The starting design is a nanobody of 124 residues, and it has no clear seat on its target, protein YciN from Gammaproteobacteria: the prediction cannot place it with confidence. Every structure here, and every verdict on whether binding rises or falls, is computed rather than measured.

The target reads: MQERNSMSGLTHINEEKTPIGREALLLEANALIKNHEDYLHGMVANAVDQKNGVLVFRGEYFLDDDGLPTHKTTAVFNMFKHLAHVLSEKYQLID

The starting nanobody reads: QVQLVESGGGMVQPGGSLRLSCAASGFTFEYSFMAWVRRAPGKGPEWVSTIVSYDGTTYYADSVKGRFTISRDNAKNTLYLQMNSLKPEDTALYYCARYDLIVGPSGSRIFAYWGQGTQVTVSS

Modelled complex:
Amino acid sequence: MQERNSMSGLTHINEEKTPIGREALLLEANALIKNHEDYLHGMVANAVDQKNGVLVFRGEYFLDDDGLPTHKTTAVFNMFKHLAHVLSEKYQLID
Amino acid sequence: QVQLVESGGGMVQPGGSLRLSCAASGFTFEYSFMAWVRRAPGKGPEWVSTIVSYDGTTYYADSVKGRFTISRDNAKNTLYLQMNSLKPEDTALYYCARYDLIVGPSGSRIFAYWGQGTQVTVSS
């Protein structure tokens, strides 16, 4: 049924993504976080899902005791957007 | 223009449950931090719960932990608050809030948009 013949349509610019497991993806994501110039102590991605080809990372956002965002919250938000942008082009999350 | 419209409030007996909804429009809902804040008669605003972007991390005030659950449906631009084991002290006007983080030269500032609220009354 579906198989190698289904890949004959390379006319659209569609690159196959590398399969990756959840643990390996989080390990690579956290390496990117720690090496990023905007890293702040304690930033970590501890979960990931994929929706429509886009990776969605989760972790602690460091809200204060009144539930309000802090400077670290903004940094985590921007970092997780960066991870999604960079890693969604490379990877297909597998079971 | 940002709009937040709360619904689902009502009268309920102690121990009962309600589910509040907040319909949002005028901004990119999926990337926004959303919160529930309540105001009891004669009191100032009290933070209840926050959910970060996507289906992300949730946070709760100590007074509601274990009883309330915040959630969001990004496809419907809707925020929810499931309220179980309701107590008379939960009686309040409940507001849906969106947080804006504005980074300026002096640091970050928070600017919140609020709806008009939905009344929850817990009494016998």

Numbering runs sequentially along each chain, without an antibody scheme. Each candidate makes replacements in the binding loops (CDRs) of the working design, the best binder so far.

The first candidate carries T50→M, V52→Y and D55→F in CDR2 and L101→I in CDR3, none with a known partner on the target. Would you call the set beneficial, detrimental or neutral? Detrimental, by prediction. The added bulk in CDR2 brings no settled pose, so there are no contacts to explain the loss. The starting design stays.

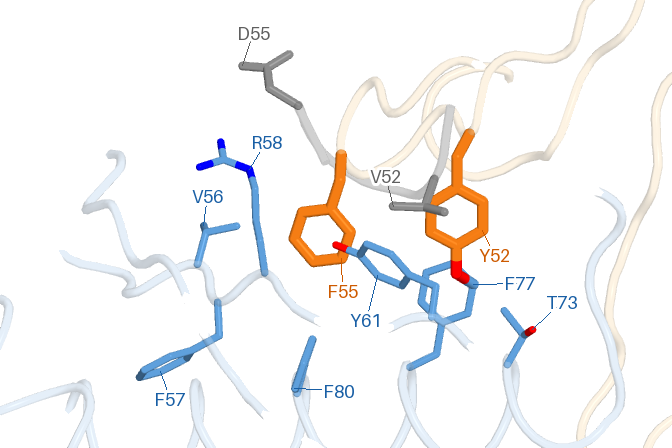
Binder replacements D55→F and V52→Y with target R58, Y61 and F77; old side chains are gray, new ones orange and target residues blue. In every panel, a dashed line is a polar contact in that particular model; the description keeps to bonds found in a majority of the models.

The next combines Y54→F in CDR2 with Y99→D, L101→Y and V103→Y in CDR3, again with no known contacts to go on. Does it bind more or less avidly? Less avidly, the prediction suggests. Its position remains uncertain, the cause cannot be traced, and the replacements are dropped.

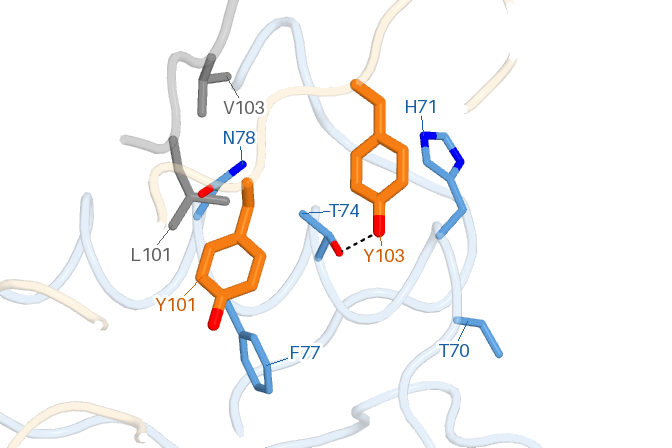
L101→Y and V103→Y with target T70, H71, T74 and F77, the old binder laid onto the new pose.

S106→G and I110→G remove two side chains from CDR3 of the still unplaced binder. Does this improve recognition of the target? Yes, predicted recognition improves, and a definite pose appears. Binder G106 makes no lasting contact and G110 only grazes the target's P69. Glycine allows backbone shapes that other residues resist, so the pair may let the loop settle against the target. This becomes the working design.

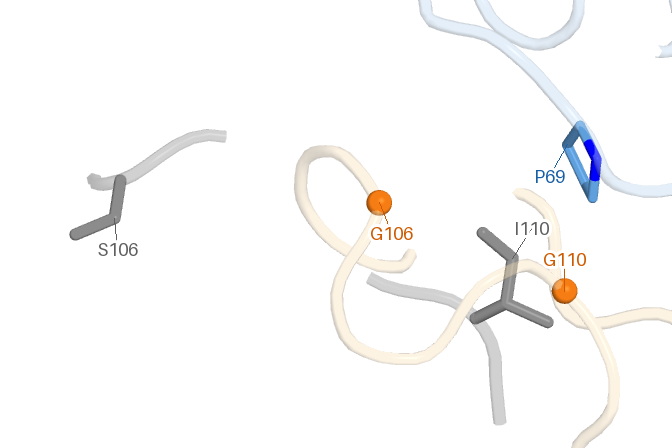
I110→G and S106→G with target P69.

Binder F33, in CDR1, rests against the target's Y61 and F77, while binder Y54 meets target V56. Do F33→T and Y54→F affect binding? They seem to: predicted binding weakens sharply, and the pose becomes uncertain. Threonine probably cannot fill the space of a ring between aromatic neighbours, though the hydroxyl lost at 54 may also matter. Neither is kept.

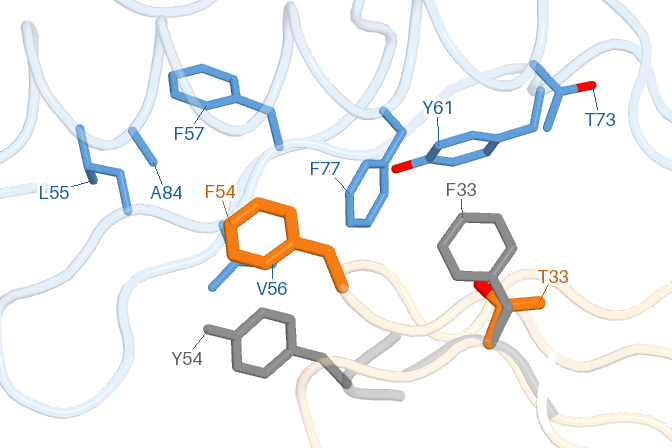
Y54→F and F33→T laid onto the earlier pose, with target V56, Y61 and F77.

Y54→E puts an acid where the binder's ring meets target V56, and R109→F replaces a CDR3 arginine that skims target L68 and P69. Is this candidate tighter or looser than the working design? Looser, as modelled, with no reliable pose, so it is set aside. A charge is a poor partner for valine, which may explain the loss, but the two replacements cannot be separated.

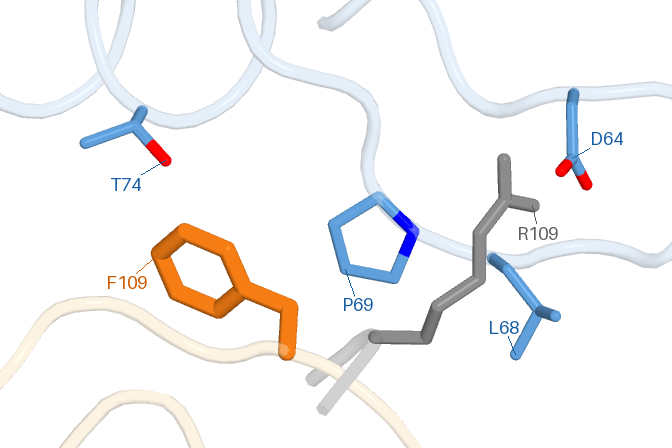
R109→F with target D64, L68, P69 and T74.

F33→I removes the ring lying against target Y61 and F77, and L101→Y enlarges a leucine lying against target P69 and F77. Is the pair affinity-enhancing, affinity-reducing or affinity-neutral? Strongly affinity-reducing, in the prediction, and the binder no longer sits convincingly. Both replacements reshape the surface offered to target F77, perhaps spoiling a close fit. The working design stands.

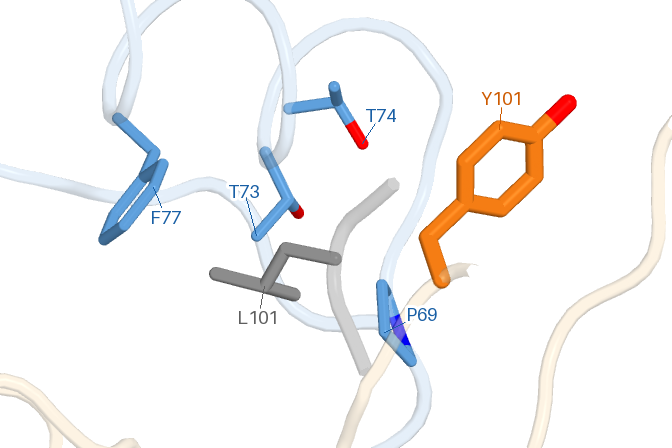
L101→Y laid onto the earlier pose, with target P69, T73, T74 and F77.

Binder T50 contacts target L63, while binder Y99 leans on target P69 and hydrogen-bonds to the backbone of target G67. Are T50→N and Y99→F together beneficial, detrimental or neutral? They are predicted to be highly detrimental, leave no dependable pose and are discarded. Asparagine offers leucine a more polar neighbour, and phenylalanine keeps a large ring without its bonding hydroxyl. Either could contribute.

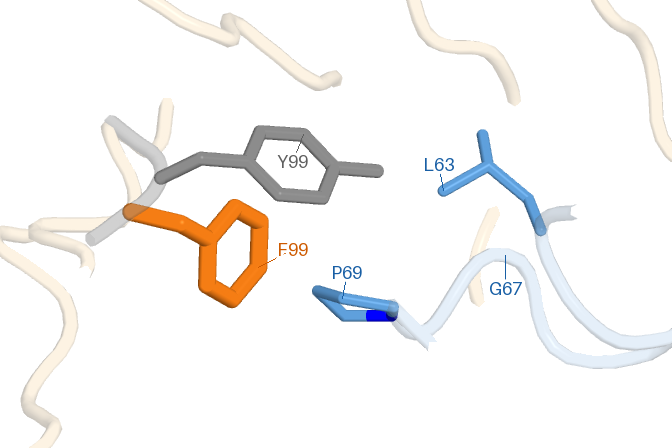
Y99→F laid onto the earlier pose, with target L63, G67 and P69.

L101→V shortens the side chain that reaches target P69 and F77, and R109→S shortens one that brushes target L68 and P69. Does the binder now hold on more or less avidly? Far less avidly, by computation, and its placement is unclear. Valine may fall short of that nonpolar patch, although the arginine could matter more than its light contact suggests. Both old residues stay.

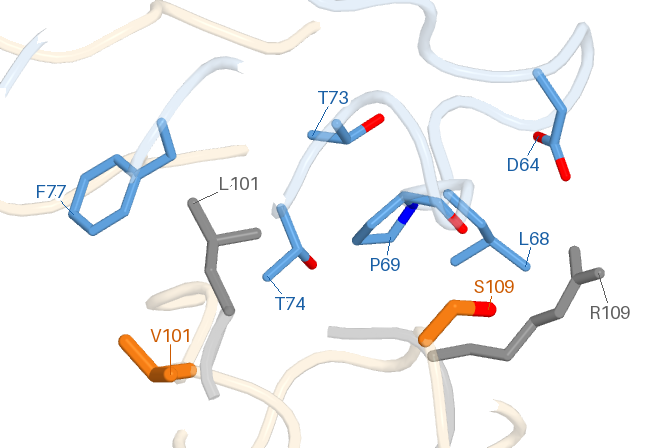
L101→V and R109→S laid onto the earlier pose, with target L68, P69 and F77.

Binder Y59, in CDR2, hydrogen-bonds to the target's E60 and to the backbone of its Y61, and lies against its L63. Does Y59→I alone improve recognition? No, predicted recognition worsens, and the pose is no longer secure. Here the loss belongs to a single replacement. Isoleucine is hydrophobic, but it has neither the reach of the ring nor the hydroxyl, and this target loop apparently rewards that combination. The tyrosine is retained.

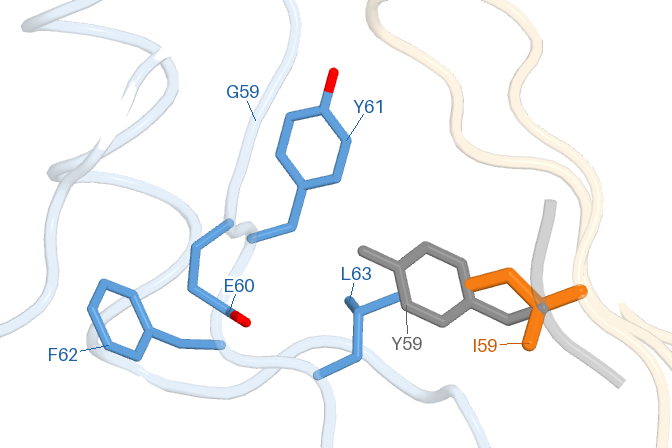
Y59→I with target E60, Y61 and L63.

F33→M, also alone, puts a flexible chain in place of the ring that meets target Y61 and F77. Does it affect binding? It seems to: modelled binding weakens, with no trustworthy pose. Threonine and isoleucine here also appeared in losing candidates, so the site probably prefers a flat aromatic face to mere hydrophobicity. The binder keeps F33.

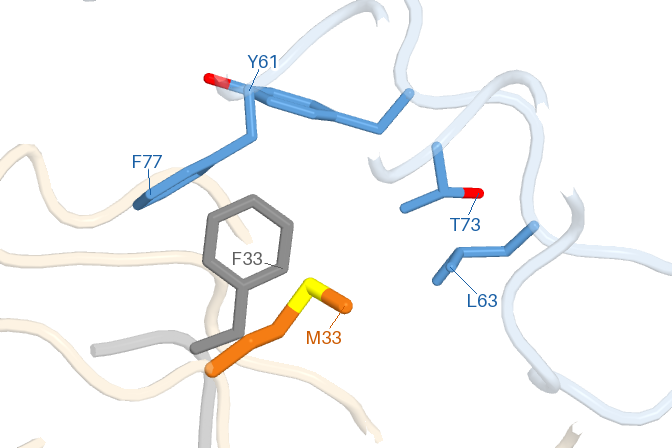
F33→M with target Y61, L63, T73 and F77.

T57→D alters a CDR2 residue in glancing contact with target R58 and G59, and L101→M alters the leucine on target P69 and F77. Is the result a tighter or a looser binder? Much looser, the prediction says, and it is not kept. One might expect the aspartate to pair with the target's arginine, but no firm pose supports that. The cost could lie in the new charge, the lost leucine shape or both.

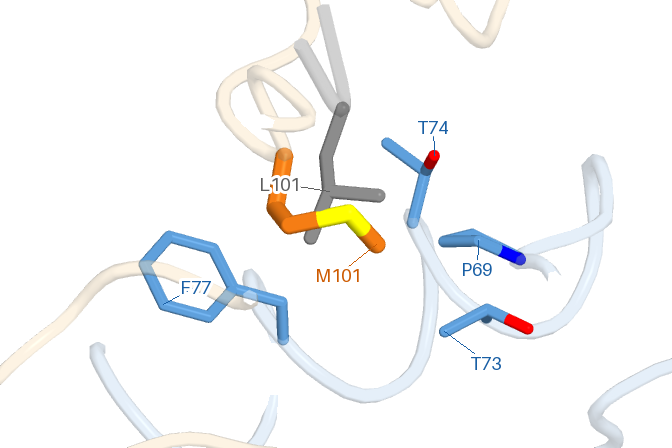
L101→M with target P69, T73, T74 and F77.

L101→I moves a branch in the side chain touching target P69 and F77, while G110→A adds a methyl where the binder just reaches that proline. Do these small changes enhance affinity, reduce it or leave it alone? They reduce predicted affinity and unsettle the pose, so both are dropped. CDR3 may need the exact shape of leucine, the freedom of glycine or both.

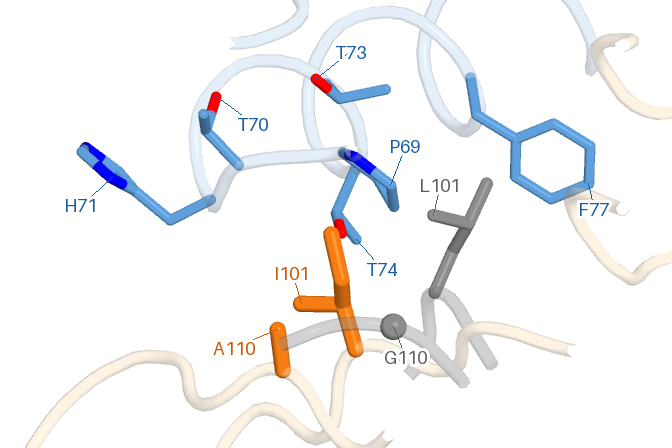
L101→I and G110→A with target P69, T70, T74 and F77.

Y31→R replaces a CDR1 tyrosine lightly touching target F77, and Y99→F returns at the residue that bonds to the target's G67 backbone and rests on its P69. Is that beneficial, detrimental or neutral? Severely detrimental, as computed, with no assured pose, and the working design is unchanged. Y99→F has now featured in two large losses, but never alone. An arginine at 31 might also be unwelcome near the target's positively charged K81.

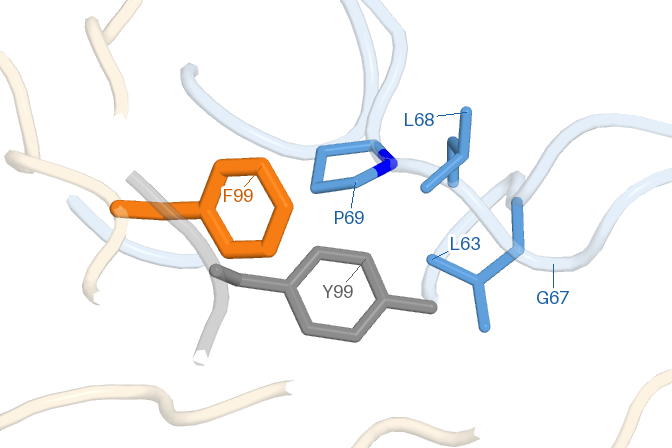
Y99→F with target L63, G67, L68 and P69.

E30→D shortens a CDR1 residue that forms a salt bridge with target K51, and A112→D adds an acid at a CDR3 position with no regular partner. Does the binder engage more or less avidly? More avidly, according to the prediction, and both replacements are carried forward. Yet the salt bridge is gone and neither aspartate holds a steady contact, so the contacts do not explain the gain.

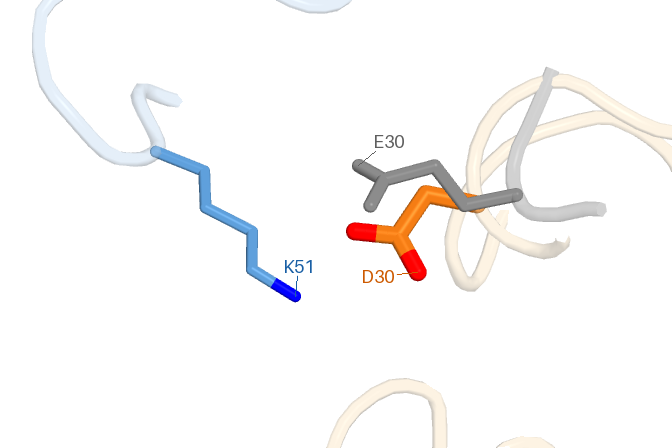
E30→D with target K51.

Now V52→M, Y59→I, Y99→H and G110→A come together. Binder V52 rests on target Y61, and binder Y59 bonds and packs along target E60, Y61 and L63. Binder Y99 engages target G67 and P69, and binder G110 skims target L68 and P69. Does recognition improve? No, predicted recognition worsens greatly, and the candidate, which cannot be placed reliably, is rejected. Y59→I was harmful alone and probably contributes, while the share of the others is unknown.

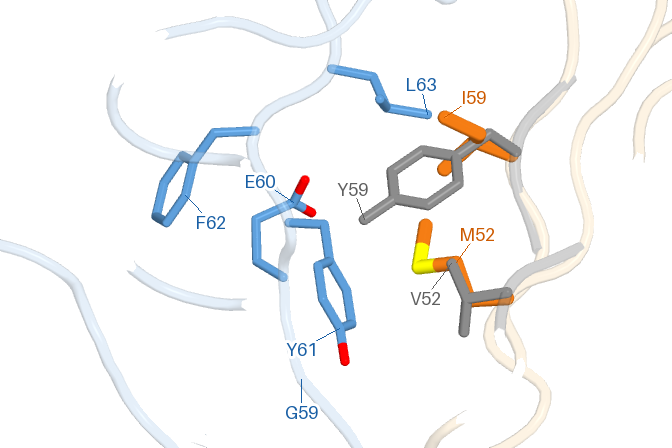
Y59→I and V52→M laid onto the earlier pose, with target E60, Y61 and L63.

S53→I puts a branched hydrocarbon at a CDR2 position with no consistent target contact. Does it affect binding? It seems to: predicted binding improves greatly, and this becomes the working design. The isoleucine makes no steady contact either, but its neighbours change theirs. Binder D55 now lies against target R58 and hydrogen-bonds to target Y61, while binder T57 gives up a hydrogen bond to the target's G59 backbone and settles on that same tyrosine. The likely effect is indirect, with isoleucine favouring a loop shape that fits better.

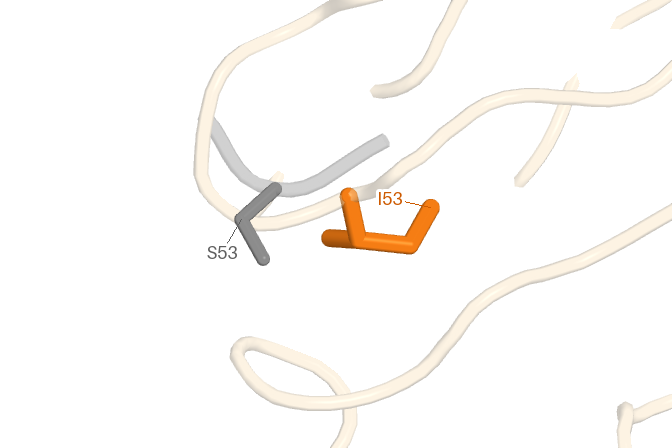
S53→I in the binder, with no target residue close enough to be drawn.

In CDR1, T28→I changes a residue without a steady partner, and Y31→D removes the ring that grazes target F77. Is this candidate tighter or looser than the working design? Looser, by prediction, and it is not adopted. Neither new residue stays in touch with the target. Binder D55 gains a salt bridge to target R58, binder T57 regains its bond to target G59, and binder L101 gains contact with target F77. However, D55 loses its packing on that arginine, and both D55 and T57 lose their recent gains on target Y61, which may be the greater cost.

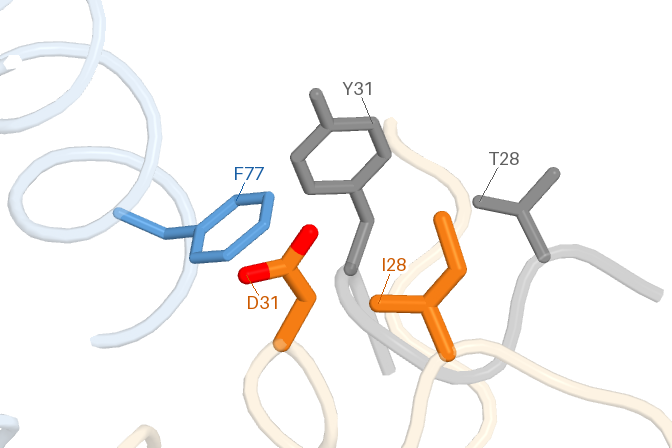
Y31→D and T28→I with target F77.

T28→I and Y31→D are tried again, with F29→S and Y99→V. Binder T28 and F29 have no steady partners, Y31 brushes target F77, and Y99 bonds to the target's G67 backbone and rests on its P69. Is this set affinity-enhancing, affinity-reducing or affinity-neutral? Affinity-enhancing, as modelled, and all four are kept. Binder D31 now lies against target F77 and forms a salt bridge with target K81. Binder V99 keeps the proline contact without the hydrogen bond, which is evidently dispensable here. The binder's F33, Y54 and L101 gain contacts with the target's L63, K81 and F77, respectively. Since the first two replacements lost on their own, F29→S, Y99→V or both make the difference, perhaps by letting the loops sit closer.

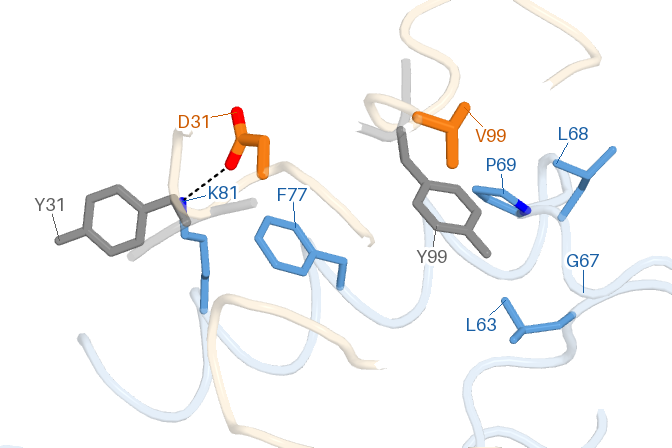
Y99→V and Y31→D with target G67, P69, F77 and K81.

That candidate is the best overall, and is predicted to bind far better than the start. It carries T28→I, F29→S, E30→D, Y31→D, S53→I, Y99→V, S106→G, I110→G and A112→D.

Its sequence reads: QVQLVESGGGMVQPGGSLRLSCAASGFISDDSFMAWVRRAPGKGPEWVSTIVIYDGTTYYADSVKGRFTISRDNAKNTLYLQMNSLKPEDTALYYCARVDLIVGPGGSRGFDYWGQGTQVTVSS

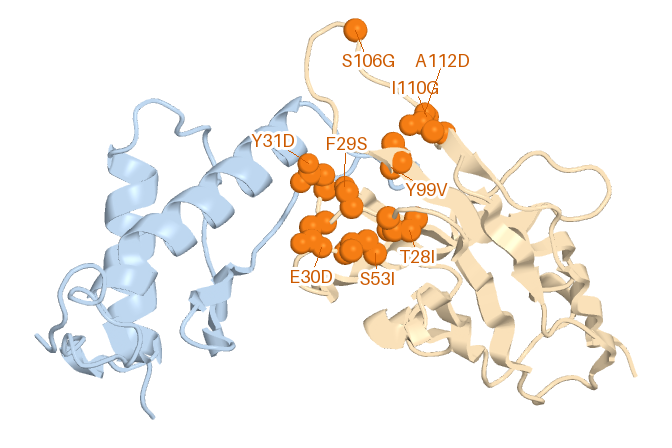
The whole final complex, with the target pale blue, the binder pale orange and side chains that differ from the start as orange spheres.

The predictions favor a binder that covers the target's loop from G59 to T70 and the helical surface beyond it. At the start of that loop, they favor tyrosine at binder position 59, packing and hydrogen-bonding at once, with binder V52, D55 and T57 gathered around target Y61. Binder T50 meets target L63, and an aromatic ring at binder 33 spans target L63, P69 and T73. The binder's framework W47 covers target D66 and G67, and its F111 covers target L68.

Further along, the favored design sets aliphatic V99 and L101 on target P69, with the leucine reaching target F77. Binder I102 rests on target T70 and bonds through its backbone to target T74. An acid at binder 31 and a tyrosine at 54 meet target F77 and K81, though the acid finds its partner only alongside other replacements. Residues with little or no contact count too: the predictions favor isoleucine at binder 53 and the glycine pair at 106 and 110, probably for the loop shapes they allow.

The clearest things to avoid in the binder are giving up the ring at 33 or the tyrosine at 59, since each lowers predicted binding alone. Replacing Y54, L101 or G110 also looks unfavorable, although that evidence comes only from combined changes.